# Designing a minibinder against a Pseudomonas Hpt domain

The target is a Pseudomonas protein containing an Hpt (histidine phosphotransfer) domain, and the sequence here may be just one domain of it. The binding site is mostly helical, with a hydrophobic patch bordered by charged side chains.

Target sequence: MLVSLMNEAREDGALLEQALASADAPLVMERLHRLVGSLAFVGGADLERHGEQLIAQVQVYGLVASTPQLHAFQRNLQVYITYLSRL

Starting binder, 90 residues: SILKAKIEKFLEMFKRFMKRMEKRKKKLQKAVQEAQQGGGGDDEDQRLVQYRFKAFQKRYEHLMDLAEQEFLELLIQYQIEQRRRQQQHH

A model of the two together, with the target as the first chain:
């Protein structure tokens, strides 16, 4: 169940990771918006809200100041997707 | 049955998803309107907000298509299981 939607969230997470490595703020924002959409379905309510908070944080404080929290978010996402794949 | 429980869980998730995406759609529509009314008059800012709204709409449609495909697969599996149980009572 949810195989295609879980794969979509995994791919969105990988795209965010690539954007973070390039330090491209507009791209990070695009990838965050994309990822939050996928999280709305696969049931990561805490992660979805965290992603929304990070979008707002990057808008106010910029990418450099937000990067540690974005990396923490990425780690939490990977743990969650791994949990989903075991269901 | 396990399949019935999966279908019920899927419908709950689908309902939540649609509610969340409609809420996000309204926020983006408001951002587009605010950019047009003179939130700076910068053509690049207005284009960026409109691009993000269009990208959101495509993304929402794509995720809806994936969700509908997953749901259809669950219904097919459920129908096959119901036929199997009816044939076993012969």
């Amino acid at each position: 169940m949810l195989v295609s939607l879980m794969n979509e969230a995994r791919e969105d997470g990988a795209l965010l990771e690539q954007a973070l490595a390039s330090a491209d703020a507009p791209l990070v924002m695009e990838r965050l918006h994309r990822l939050v959409g996928s999280l709305a379905f696969v049931g990561g309510a805490d992660l979805e809200r965290h992603g929304e908070q990070l979008i707002a944080q990057v808008q106010v404080y910029g990418l450099v100041a937000s990067t540690p929290q974005l990396h923490a978010f990425q780690r939490n996402l990977q743990v969650y997707i791994t949990y989903l794949s075991r269901l | 049955s396990i399949l019935k429980a999966k279908i019920e869980k899927f419908l709950e998730m689908f309902k939540r998803f649609m509610k969340r995406m409609e809420k996000r759609k309204k926020k983006l529509q408001k951002a587009v309107q605010e950019a047009q009314q003179g939130g700076g008059g910068d053509d690049e800012d207005q284009r960026l907000v409109q691009y993000r709204f269009k990208a959101f709409q495509k993304r929402y449609e794509h995720l809806m298509d994936l969700a509908e495909q997953e749901f259809l697969e669950l219904l097919i599996q459920y129908q096959i299981e119901q036929r199997r149980r009816q044939q076993q009572h012969h």

The binder lays two helices across the site. The first covers the target's M1, L2, A40, F41 and V42 and extends arginines toward its E48 and E52. The second meets the target's N-terminal residues, its acidic E8 and D12, and its stretch from E30 to F41.

All structures and binding outcomes described here come from computation, not measurement. Each design makes one swap in the binder and is compared with the current lead, the best design so far.

1. The A55Q variant is predicted to outperform the starting design in binding. Neither alanine nor glutamine at this second-helix position keeps a steady contact with the target, but the binder's nearby R52 now rests against target H33. The benefit may therefore be indirect, perhaps through a shift in how this part of the helix sits. A55Q is carried forward in the current lead.

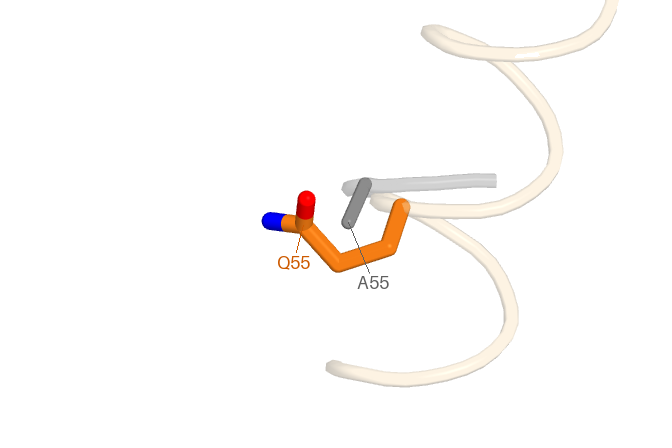
Close-up of A55Q, with the old side chain gray and the new one orange; target residues, blue in other close-ups, are too distant to be drawn. Only one of the repeated predictions is pictured each time, with dashes for its possible hydrogen bonds; some don't hold up in repeat predictions, and the text doesn't count them.

2. The R20S variant looks, by prediction, like a worse binder than the current lead. On the first helix, R20 lies against target E48 and forms salt bridges with E48 and E52. Serine keeps only a hydrogen bond to E48, probably lacking the reach and charge that this acidic pair favors. R20 stays.

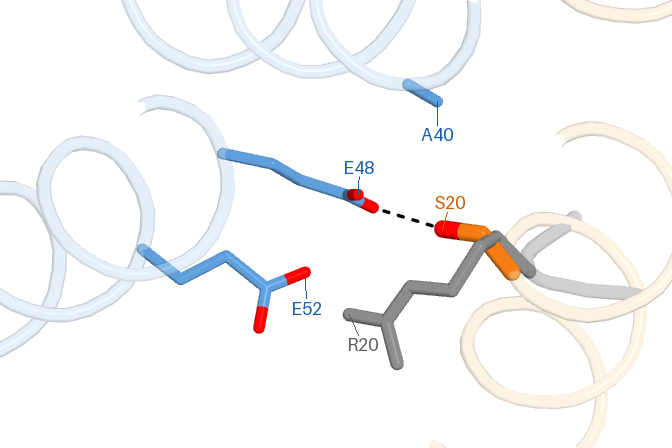
R20S beside target A40, E48 and E52.

3. With L63M, the binder is expected to hold the target far more loosely. L63, on the second helix, sits against target G37 and S38, whereas the variant cannot be placed reliably. Glycine leaves the target's backbone exposed, and branched leucine may fit that surface better than the longer, more flexible methionine. Leucine is retained.

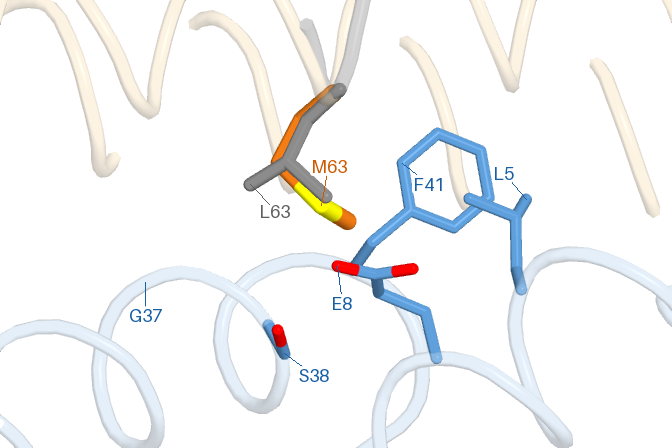
L63M among target L5, E8, G37, S38 and F41.

4. The modelled grip on the target loosens with F14Y. Both rings contact target F41 from the first helix, so the contacts do not explain the difference. One possibility is that tyrosine's hydroxyl is costly to accommodate near a hydrophobic surface. The swap is dropped.

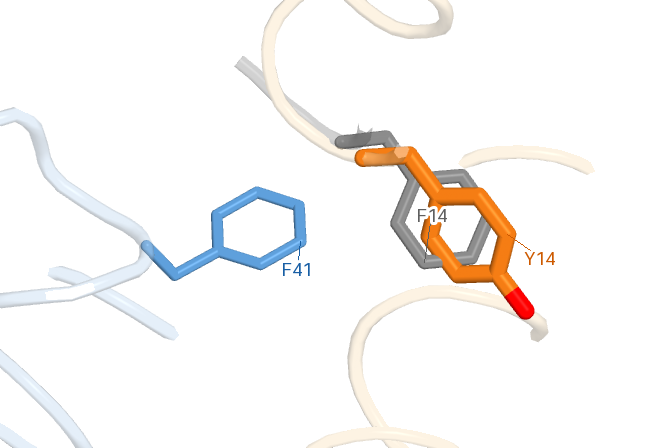
F14Y next to target F41.

5. From what the model says, F14W likely enhances binding. Tryptophan keeps the contact with target F41, while the binder's F10 gains target L5 and its E70 loses some contact with target S4. The broader ring may fill out the hydrophobic cluster without introducing tyrosine's hydroxyl. The current lead now carries A55Q/F14W.

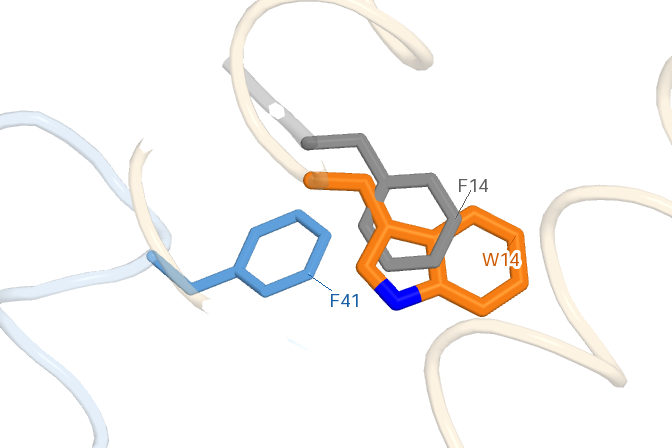
F14W next to target F41.

6. In predicted binding, R59A underperforms the current lead. On the second helix, R59 forms salt bridges with target E8 and D12 and hydrogen bonds with target S38 and the backbone of R34, despite lying near R34's positive charge. Alanine merely touches target H33 and R34. Other contacts shift both ways, but the loss of polar interactions without replacement is a plausible cause. R59 stays.

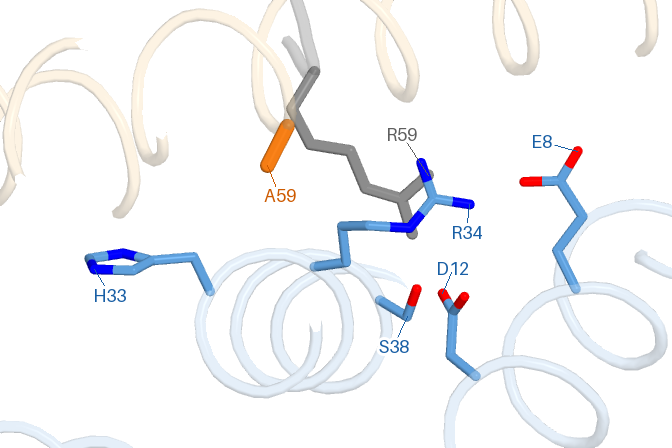
R59A with target E8, D12, H33, R34 and S38.

7. The R52N variant looks like a far worse binder than the current lead in the model. R52, on the second helix, only grazes target M29 in the current lead, and asparagine finds no lasting partner. So small a contact does not explain so large a drop, though asparagine's low helix propensity may contribute. The swap is discarded.

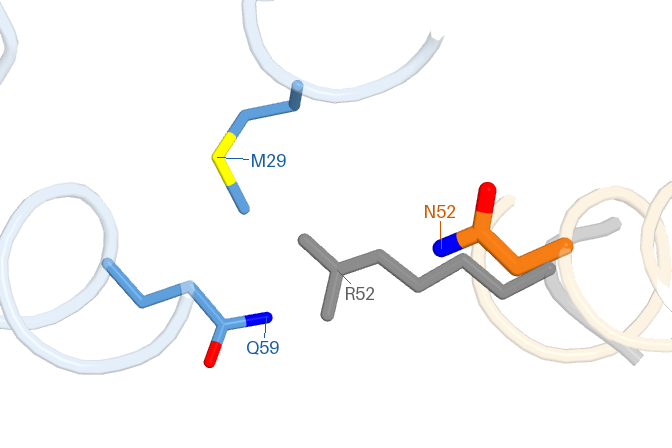
R52N near target M29 and Q59.

8. With G41A in place, the binder is predicted to bind about as before. The binder's position 41 lies in the loop between its helices, where neither residue engages the target steadily. An added methyl group there seems to matter little, and the current lead keeps glycine.

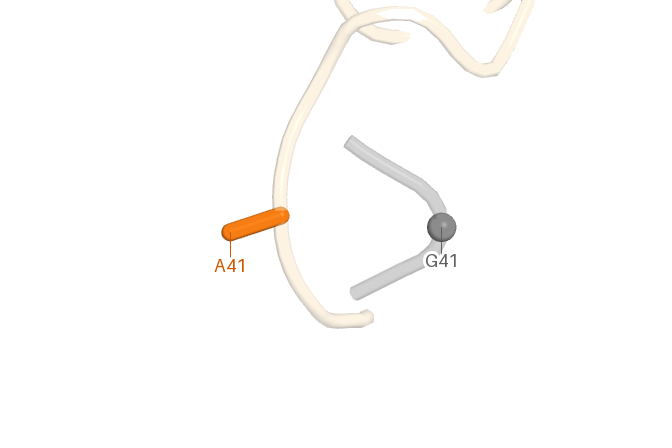
G41A, with the old binder laid onto the new pose and no target residue near enough to draw.

9. The predicted grip of the L66Y variant loosens sharply. From the second helix, L66 nestles against target L5 and E8. The model settles on no dependable arrangement for the variant, so tyrosine's contacts are unknown, but its long, rigid side chain may crowd a space that suits leucine. L66 remains.

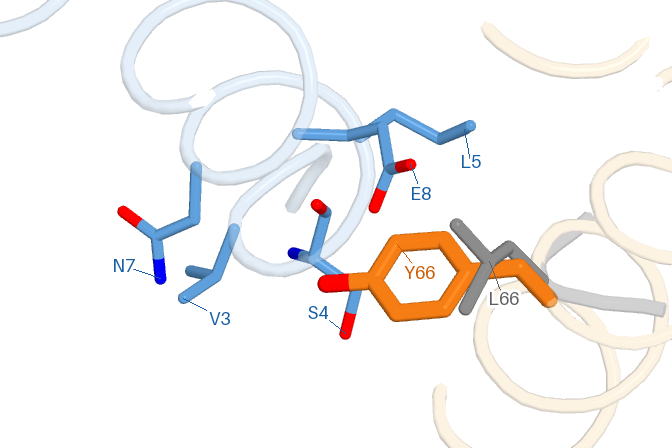
L66Y laid onto the earlier design's pose, with target V3, S4, L5, N7 and E8.

10. According to the model, L48N likely has no appreciable effect on binding. Neither side chain at this second-helix position maintains contact with the target. The binder's M21 loses its touch on target G37, apparently at little cost. Asparagine is thus tolerated here, unlike at binder position 52, but the current lead is unchanged.

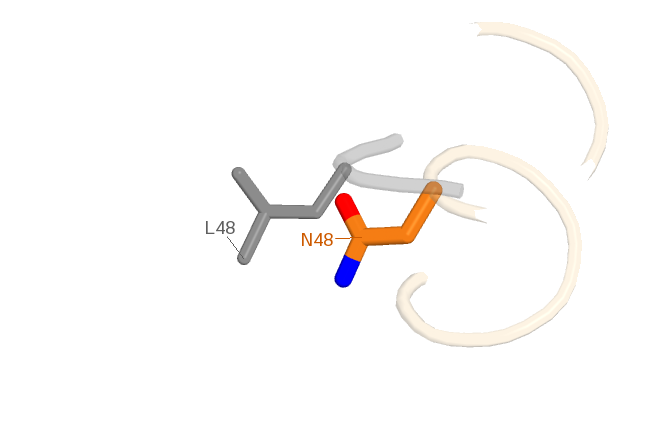
L48N, with no target residue close enough to show.

11. The W14V variant's computed binding falls far below that of the current lead. Valine still reaches target F41, but the binder's K6 loses target M1, its F10 loses target L5, and its E70 loses a hydrogen bond to the backbone of target L2. A large ring at position 14 may support the surrounding interface, although the tyrosine result suggests that size alone is insufficient. W14 is kept.

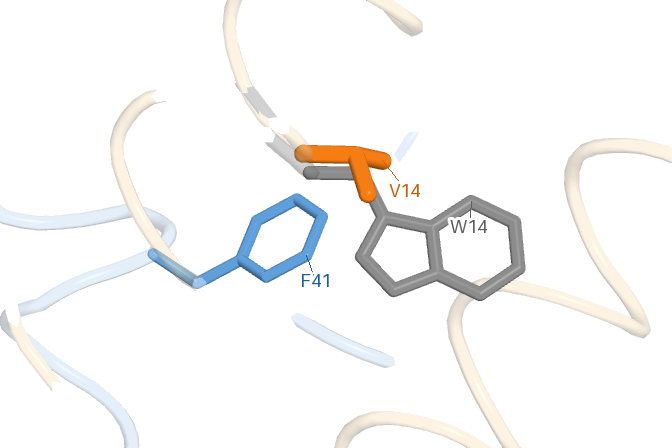
W14V next to target F41.

12. In the prediction, R59D looks like neither a better nor a worse binder than the current lead. Aspartate gives up arginine's network with target E8, D12 and S38, and the binder's K6 loses target M1. However, the like-charge encounter with target R34 becomes a salt bridge. With both charges on offer from the target, either sign can find a partner, which may be why reversal is tolerated while alanine is not. The current lead retains R59.

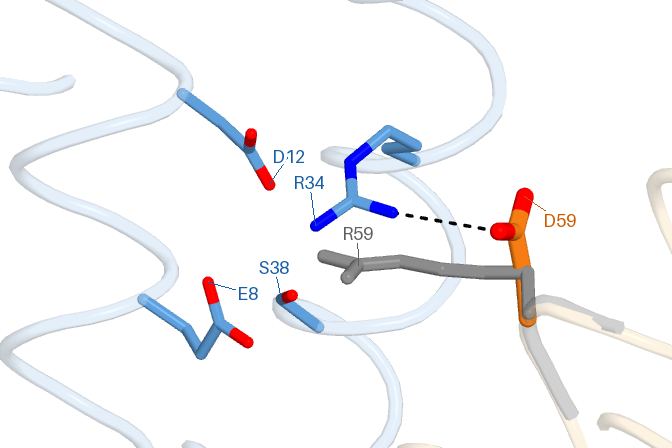
R59D with target E8, D12, R34 and S38.

13. Once E70V is introduced, the binder is expected to bind more loosely. From the second helix, E70 hydrogen-bonds to the backbone of target L2, V3 and S4. A carboxylate suits the start of a helix, where backbone NH groups lack partners. Valine cannot provide this cap, which probably explains the decline. It leans on target M1 instead, while the binder's F10 loses that residue. E70 stays.

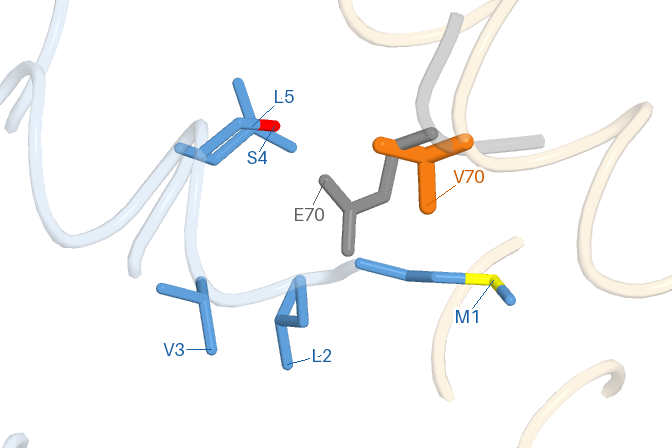
E70V beside target residues M1 through L5.

14. The computed grip of the R20Q variant loosens greatly. In the current lead, R20 pairs with target E48 and E52, but with glutamine no trustworthy complex emerges. Together with the serine result, this suggests that positive charge matters here. The contacts do not reveal why glutamine fares so badly, and the swap is set aside.

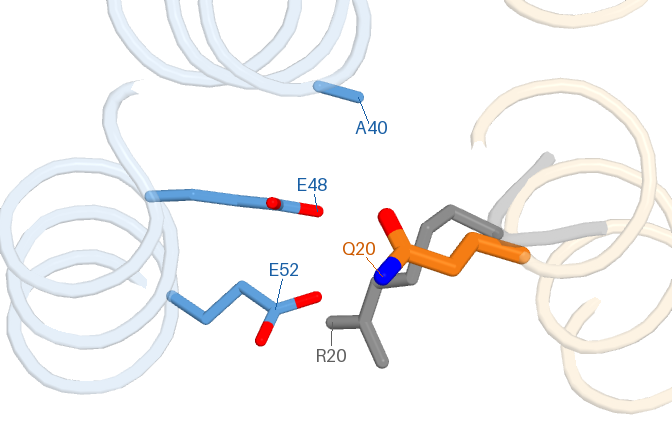
R20Q laid onto the earlier design's pose, with target A40, E48 and E52.

15. The model indicates that F10L likely diminishes binding by a wide margin. On the first helix, F10 fits among target M1, L2, L5 and F41, and the variant's placement is uncertain. Leucine is also hydrophobic, but it may lack the breadth to span the target's N-terminal residues and F41 together. F10 is retained.

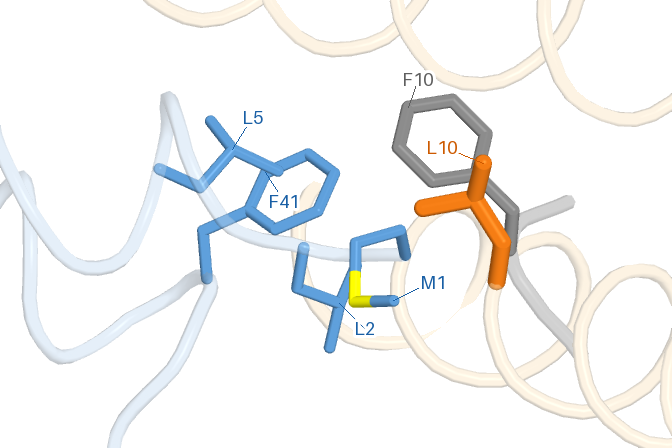
F10L among target M1, L2, L5 and F41.

16. The F17Y variant is predicted to underperform the current lead severely. F17, on the first helix, covers target A40 and F41, and the model cannot position the tyrosine version with confidence. The only chemical difference is a hydroxyl, which may clash with the target or become buried without a hydrogen-bond partner. Phenylalanine stays.

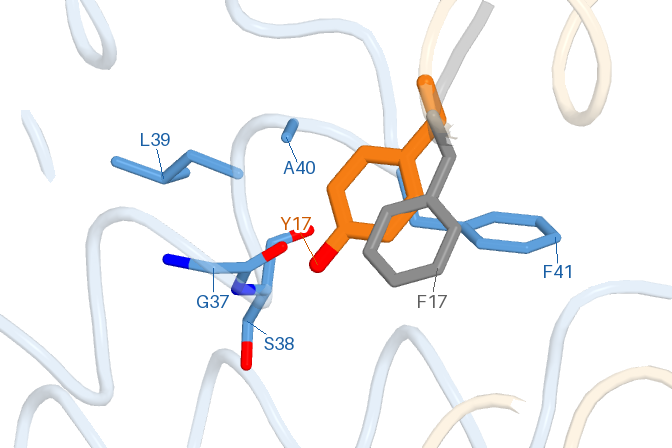
F17Y laid onto the earlier design's pose, with target residues G37 through F41.

17. As modelled, R52F looks like a worse binder than the current lead. Phenylalanine trades arginine's glancing contact with target M29 for packing against target H33. The binder's E70 adds contact with target S4, while its F10 loses target M1. These mixed changes give no clear explanation, though a flexible, charged side chain may suit the rim of the interface better. R52 remains.

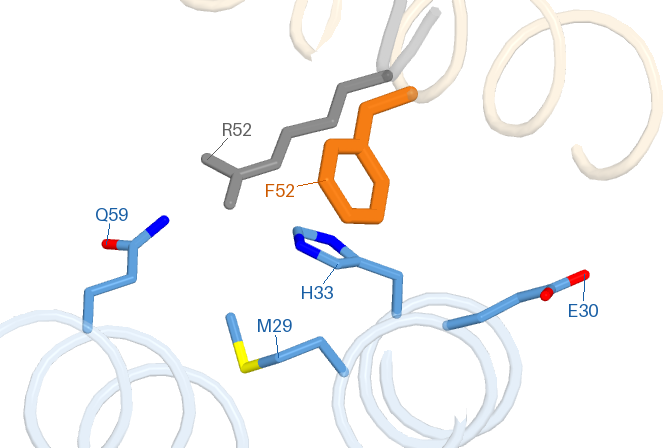
R52F near target M29, E30, H33 and Q59.

18. With K6F, the predicted grip on the target becomes much looser. K6, on the first helix, lies along target M1, while the variant yields no reliable binding geometry. Lysine can offer its hydrocarbon stem to methionine and leave its charged tip in water, an arrangement that a rigid ring probably cannot copy. The swap is not kept.

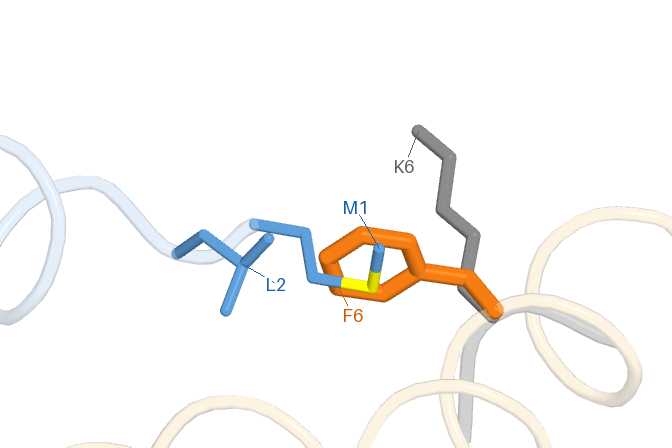
K6F laid onto the earlier design's pose, with target M1 and L2.

19. From what the model says, L63K likely weakens binding greatly. L63 rests on target G37 in the current lead, and how the lysine variant would sit is unresolved. Burying a charge may be costly, but since uncharged methionine also fares badly, leucine's compact shape probably matters as well. L63 stays.

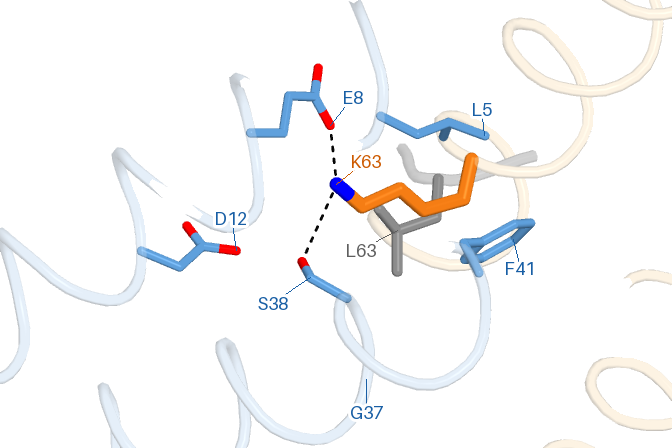
L63K among target L5, E8, D12, G37, S38 and F41.

The best design overall is A55Q/F14W, from design 5. It is predicted to bind far better than the starting binder, and its interface is modelled with confidence.

Final sequence: SILKAKIEKFLEMWKRFMKRMEKRKKKLQKAVQEAQQGGGGDDEDQRLVQYRFKQFQKRYEHLMDLAEQEFLELLIQYQIEQRRRQQQHH

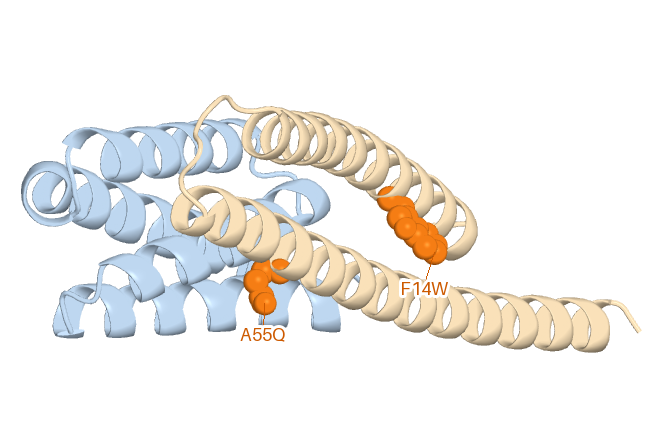
The whole final complex, with the target pale blue, the binder pale orange and the A55Q/F14W side chains as orange spheres.

The predictions favor a binder with a closely fitted hydrophobic center. On the first helix, that means phenylalanine at positions 10 and 17 and tryptophan at 14, all gathered around target F41. On the second, it means leucine at 63 against target G37 and at 66 against target L5 and E8. The binder's M13, M21 and A67 also pack in this region, though no swap tests them.

Around that center, the predictions favor matched polar groups: arginine at binder position 20 for target E48 and E52, alongside the binder's untested R16 and R24, and glutamate at 70 to cap the target's first helix. Binder position 59 does about equally well with arginine or aspartate, each finding an opposite charge. Lysine at 6, arginine at 52 and glutamine at 55 are also preferred, although direct contacts say little about the latter two. Binder positions 41 and 48 tolerate the swaps tried.

The changes to avoid in the binder, by these predictions, are shrinking the rings at 10 or 14, putting tyrosine at 14, 17 or 66, replacing L63 with a long, flexible side chain, and removing the charge at 6, 20, 52, 59 or 70.